Substitutions in a minibinder against a histidine phosphatase family protein

The starting design is a 64-residue minibinder with four helices, set mainly against the loops and helices of a histidine phosphatase family protein from Gammaproteobacteria. All structures and binding changes here come from a computational model that evaluates predicted interfaces, not from measurement.

Target: MTQRLMLLRHAKAVTWEPGCDDFSRVLAEKGQRHMQKLAAWMTDNVAVPERVLCSTAARTVETLAPLLRAWGDDAPAVSYLDSLYHASTGQIHHLATEALAGADSALLVGHNPGFESLSLGLMSDADYRRHQRMATGTLGVFDFAAGFDGGEHDGRLAHWVTRKDL

Starting binder: RFEPLARVTEQYNLEDIAYAEALMEEADDAETEEAQQAVIDKFAEYAKDNEDRREILEIFKGRL

Folding the sequences together gives this model.
Amino acid sequence: MTQRLMLLRHAKAVTWEPGCDDFSRVLAEKGQRHMQKLAAWMTDNVAVPERVLCSTAARTVETLAPLLRAWGDDAPAVSYLDSLYHASTGQIHHLATEALAGADSALLVGHNPGFESLSLGLMSDADYRRHQRMATGTLGVFDFAAGFDGGEHDGRLAHWVTRKDL
Amino acid sequence: RFEPLARVTEQYNLEDIAYAEALMEEADDAETEEAQQAVIDKFAEYAKDNEDRREILEIFKGRL
Repeated sequence: MTQRLMLLRHAKAVTWEPGCDDFSRVLAEKGQRHMQKLAAWMTDNVAVPERVLCSTAARTVETLAPLLRAWGDDAPAVSYLDSLYHASTGQIHHLATEALAGADSALLVGHNPGFESLSLGLMSDADYRRHQRMATGTLGVFDFAAGFDGGEHDGRLAHWVTRKDL
Repeated sequence: RFEPLARVTEQYNLEDIAYAEALMEEADDAETEEAQQAVIDKFAEYAKDNEDRREILEIFKGRL
């Protein structure tokens, strides 16, 4: 049956310099406002995912928090995973496969370049020509008619939602 | 089509990847070519004495 994978890059974070702690960087005010708008959009346009996996970095936890609040009692338990912190494309793909084993939908929250690379790799050529970059706070929603791991077909891009779209 | 990006996340240390990602955030927000070049120059300074960092810079420049 159709499975849905949602990939979300954390929203805009405060500036980082070498020697500062990247893991603890929080969302900038712009990123906070972005996530309020995205949360509202998601409640109107996409079903609550059955599973949620989130990087343990502060900025990814803060990106997810407004979604959890909007979902309220419907929010699934969240797996906060160190392995999503700057995860490689292959690691993200593996975690998505595990998250969708026995579920119809999953949301993963993490970081570029891995999230960008996976998202763009899941696109058809036509979608890729329209969407070349995964900016902060971008949500990609992919549907796999033959399931995520069984398809000789790439996923269908159902939504690609950037800050500018909100 | 995204092979160089996949290699970055598998081959380089985490601090260098984190800084590169943060600089790409700044470059994505840059409103002028001059502002974008300033971000590239910051990374070039960071990378000047380190071959791995220079490799990361070349990959990211190709995406700007």

The binder's second helix runs past target H86 and W16 and offers E21, E25, D28 and D29 to basic target side chains. Its opening loop and first helix lie along the target's P113 to G121 stretch. Each mutant is compared with the parent, the best design up to that point.

Does T9I+E21L confer improved recognition of the target?

Result: No, predicted recognition is far worse, with no reliable pose. In the parent, T9 in the first helix hydrogen-bonds to the backbone of target T89, while E21 in the second forms salt bridges with target R9 and R59 and a hydrogen bond with H10. Hydrocarbon side chains can do neither job, though either substitution could be responsible.

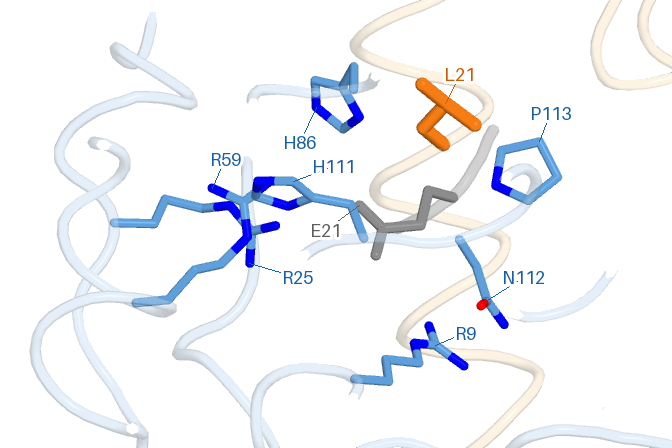
E21L near target R9, R59 and H86, with the old side chain gray, the new one orange and target residues blue. Here and below, any dashes link polar atoms that lie close in one sampled model; some don't hold up in repeat predictions, and the text doesn't count them.

How does F2L+Y46F alter the interaction between binder and target?

Result: The modelled interaction is diminished. F2, in the binder's opening loop, lies against target S117 and G121, whereas the smaller leucine reaches only G121. In the third helix, position 46 loses its contact with target P18. Both losses may contribute.

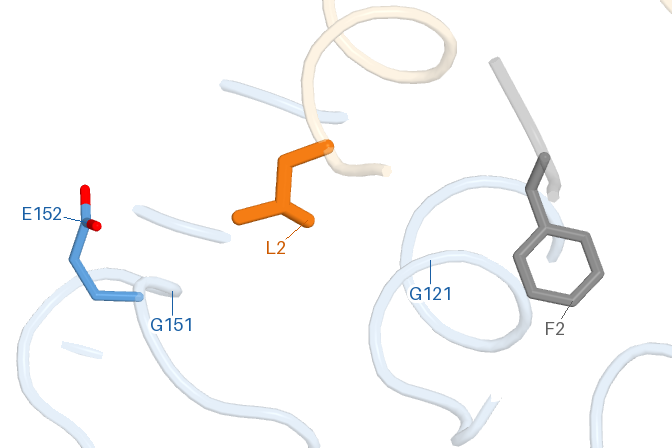
F2L near target G121, with the old binder laid onto the new pose.

For binding to the target, is E25Y an upgrade or a downgrade?

Result: A large predicted downgrade, and the model cannot place the mutant with confidence. Binder E25, in the second helix, pairs with target R25 and rests against T136. A bulky aromatic ring probably fits this polar site poorly.

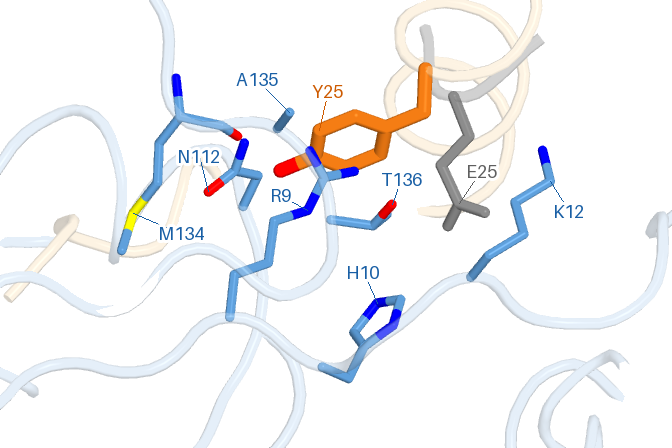
E25Y laid onto the earlier design's pose, near target R9, K12 and T136.

After E10F, does binding go down?

Result: Yes, computed binding falls sharply. E10, in the first helix, only grazes target S88 and G90, and phenylalanine finds no lasting partner. Binder D28 gains a salt bridge to target R9, but binder R1, F2 and R63 each lose a contact. The pose may have shifted, but the local contacts do not explain so large a fall.

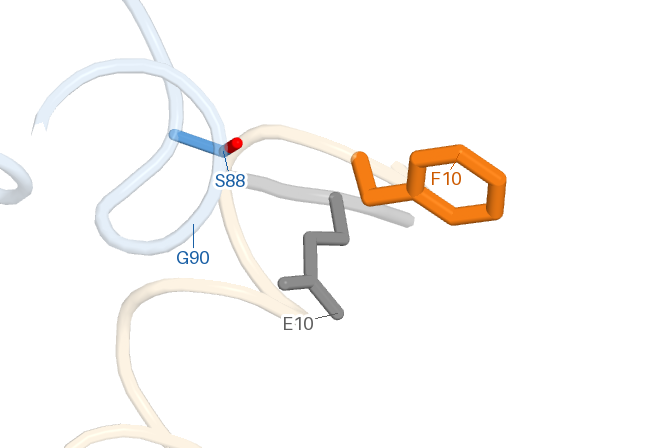
E10F near target S88 and G90.

Should L5N+E21R be prioritized when choosing which binders to make?

Result: No, predicted binding falls steeply and no dependable pose emerges. Asparagine replaces a first-helix leucine that covers target P113, E116 and S117. Arginine at binder position 21 brings positive charge to where the parent engages target R9 and R59. Repulsion is a plausible cause, but it cannot be separated from the loss of the leucine.

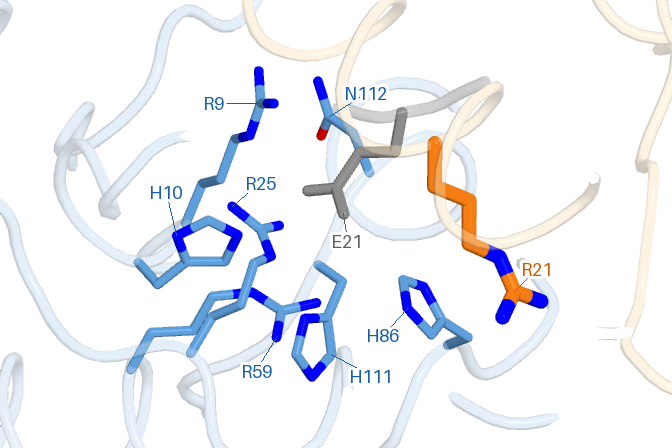
E21R near target R9, H10 and R59.

Does binding get worse or better with E10N?

Result: Worse, according to the model. Asparagine still brushes target S88, so the contacts say little. Both replacements at binder position 10 remove a negative charge, which might matter for long-range attraction or for the binder's own helix.

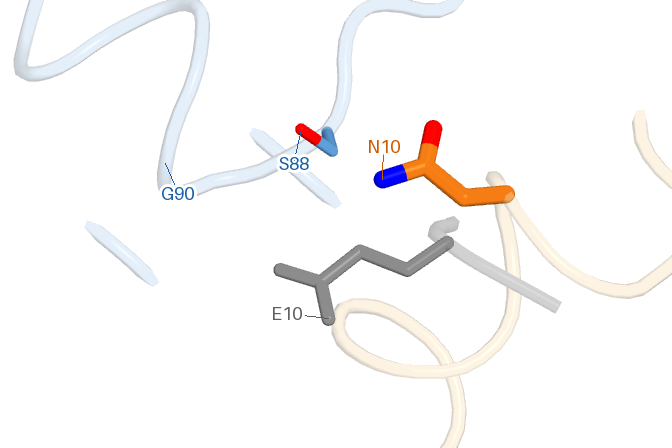
E10N near target S88 and G90.

Does F2E confer improved recognition of the target?

Result: No, predicted recognition worsens. Glutamate keeps neither of the ring's contacts with target S117 and G121. Binder D28 picks up target R9, but binder E15 and R63 lose contacts. As with the leucine mutant, the outcome suggests that this surface suits a broad nonpolar side chain.

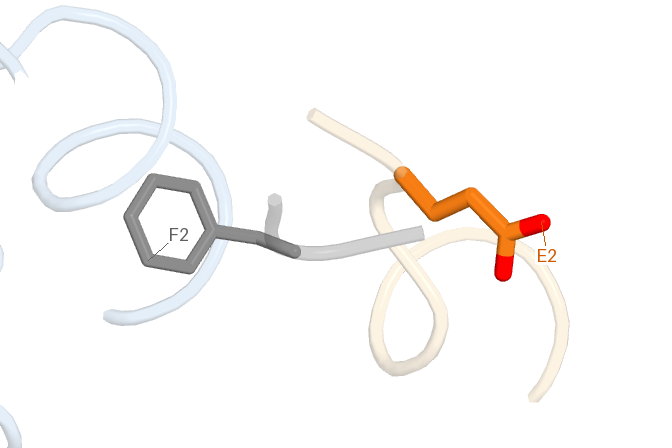
F2E with the old binder laid onto the new pose, and no target residue close enough to be drawn.

How does E21D alter the interaction between binder and target?

Result: The modelled interaction is enhanced, and this mutant becomes the parent. Aspartate keeps the salt bridge to target R9 and the packing against H86 and N112, though its links to R59 and H10 are absent in this structure. Binder E25 gains contact with target K12, while binder F2, E15 and Y46 each lose a contact. The shorter acid may let the helix seat better while preserving the charge.

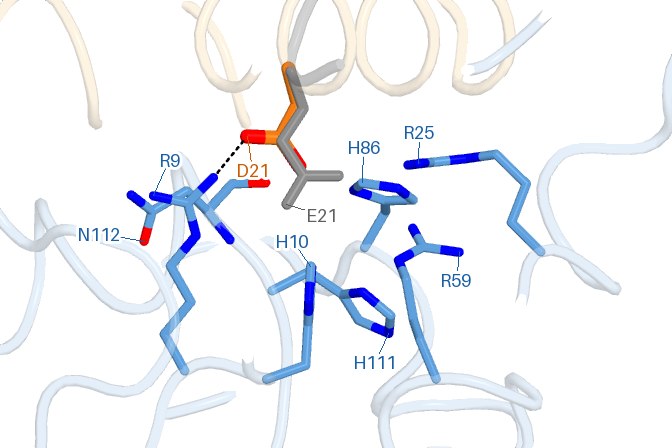
E21D near target R9, R59, H86 and N112.

For binding to the target, is L5Y+F60M an upgrade or a downgrade?

Result: A predicted downgrade. Binder L5 and F60, from the first and fourth helices, both lie against target P113. Tyrosine merely skims target E116 and S117, and methionine makes no stable contact. Losing this nonpolar cover for the proline is the likely cost.

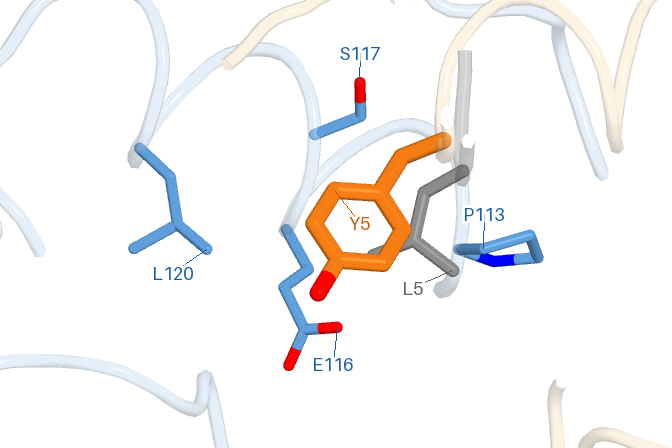
L5Y near target P113, E116 and S117.

After E3K+E25R, does binding go down?

Result: Yes, computed binding drops a long way, leaving no trustworthy pose. E3, in the opening loop, has only a glancing contact with target S117. Binder E25, however, now pairs with target K12 and R25 and hydrogen-bonds to the A13 backbone. Arginine would probably be repelled there, although the other charge reversal may share the blame.

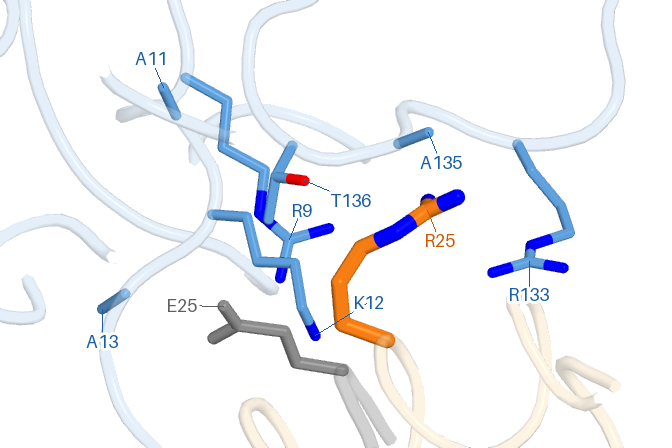
E25R near target K12, A13 and T136.

Should D16A+A20L be prioritized when choosing which binders to make?

Result: No, predicted binding falls greatly. Neither second-helix position holds a consistent target contact before or after, so the effect seems indirect. Binder D28 gains contacts with target R9, A135 and T136, while binder L5 loses E116 and binder T9 loses S88 and T89. The binder may be tilting away from its first-helix contacts.

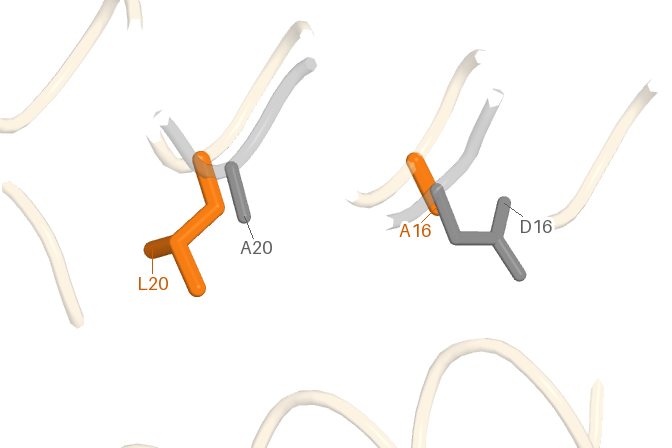
D16A+A20L, with no target residue close enough to be drawn.

Does binding get worse or better with E25Q+R63Y?

Result: Better, according to the model, and both substitutions are carried forward. Binder Q25 gives up the salt bridges but keeps the contacts with target K12 and T136 and the hydrogen bond to A13, suggesting that size and hydrogen bonding matter more than negative charge here.

In the fourth helix, R63Y removes a salt bridge to target E116 but also a positive charge close to target R133, and the tyrosine has no settled contact in this structure. Binder I17 and A20 gain packing against target H86 and P113, respectively, while some other contacts lapse. Neither substitution can be credited alone.

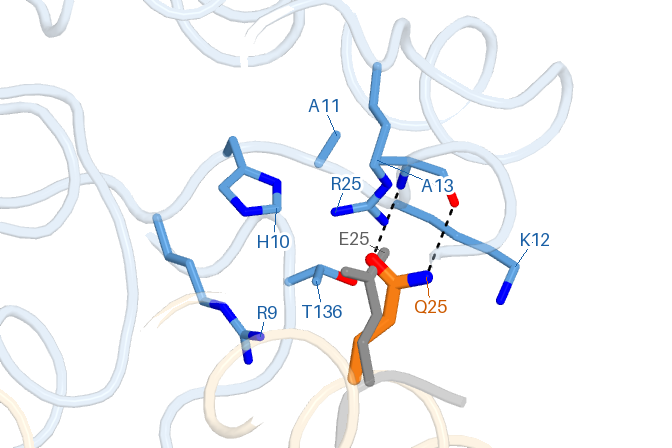
E25Q near target K12, A13, R25 and T136.

Does E3N+F43W confer improved recognition of the target?

Result: Yes, predicted recognition improves, and both substitutions join the parent. Binder E3 only brushes target S117 and Y128, whereas N3 hydrogen-bonds to target E116, an acid that suits an amide better than another acid. In the third helix, W43 touches target W16 more lightly than F43 does. Binder E31 gains a salt bridge to target K164, while binder D28 loses one to R133. The new hydrogen bond is an appealing explanation, but the pair does not isolate it.

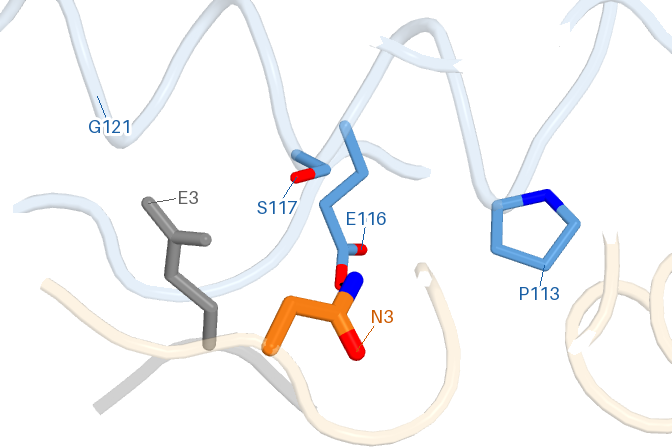
E3N near target E116 and S117.

How does N3Q alter the interaction between binder and target?

Result: The modelled interaction is greatly diminished. Glutamine offers the same amide on a side chain one carbon longer, yet misses target E116 and only skims S117, L120, G121 and Y128. Binder R1, T9 and E31 also lose contacts. Precise reach appears to matter at position 3.

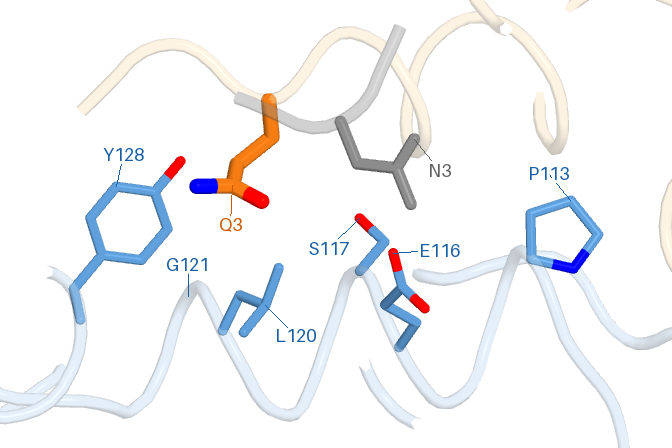
N3Q near target E116, S117, L120 and Y128.

For binding to the target, is I17V+D28E an upgrade or a downgrade?

Result: Neither; it is a sideways move in the model, and the parent stays. Both positions are in the second helix. Valine still rests against target H86, and glutamate preserves the salt bridge to target R9, the packing against A135 and the hydrogen bonds to T136.

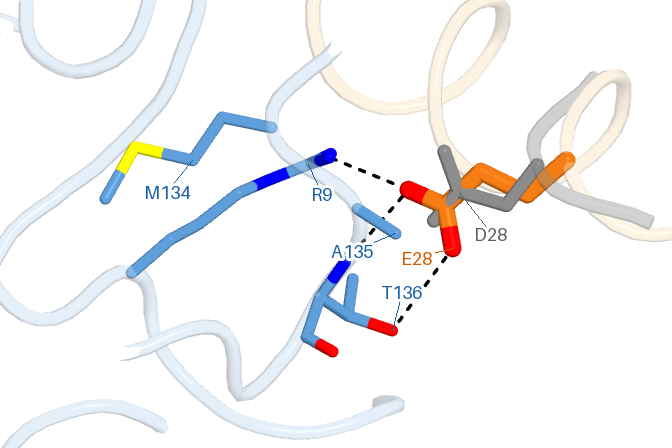
D28E near target R9, A135 and T136.

After D28E+R53Q, does binding go down?

Result: No, computed binding stays about level, and the parent is retained. Binder E28 again reproduces the aspartate's contacts. R53, in the fourth helix, only grazes target W16 and P18, so losing that touch probably costs little.

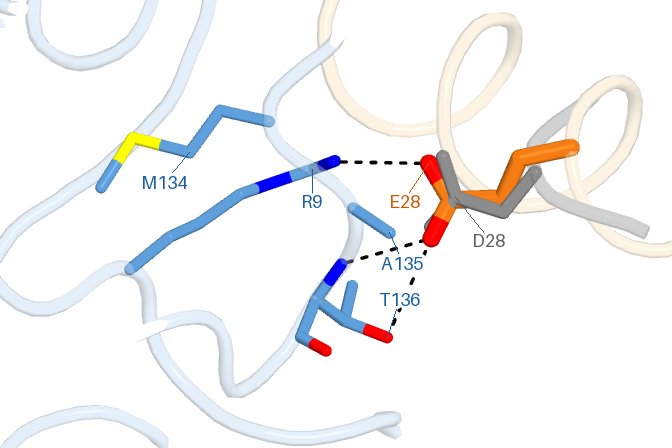
D28E near target R9, M134 and T136.

The best design overall carries E3N+E21D+E25Q+F43W+R63Y and is predicted to bind far better than the start.

Final binder: RFNPLARVTEQYNLEDIAYADALMQEADDAETEEAQQAVIDKWAEYAKDNEDRREILEIFKGYL

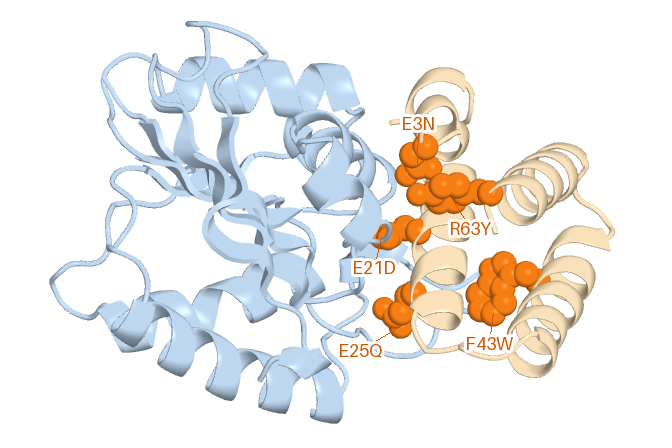
The final complex, with the target pale blue, the binder pale orange and the side chains that differ from the start as orange spheres.

In this confidently modelled interface, binder D21 engages target R9, R59 and H10 together, and binder Y63 hydrogen-bonds to target E116 and lies against R133.

The predictions favor acids facing the target's basic center: aspartate at binder position 21, and either aspartate or glutamate at 28, both paired with target R9. Position 25 suits a medium-sized polar side chain, such as glutamine, that can reach the backbone of target A13. Position 3 favors asparagine, whose short amide meets target E116.

Around these polar contacts, the predictions favor keeping binder F2, L5 and T9 along the target surface from S88 to G121, a branched nonpolar residue at 17 against target H86, and aromatics at 19 and 46 beside target W16. They argue against an aromatic at 25, a longer amide at 3 and replacing E10 and, on the evidence of paired substitutions only, against positive charge at 21 or 25, leucine at 21 and replacing D16 and A20 together.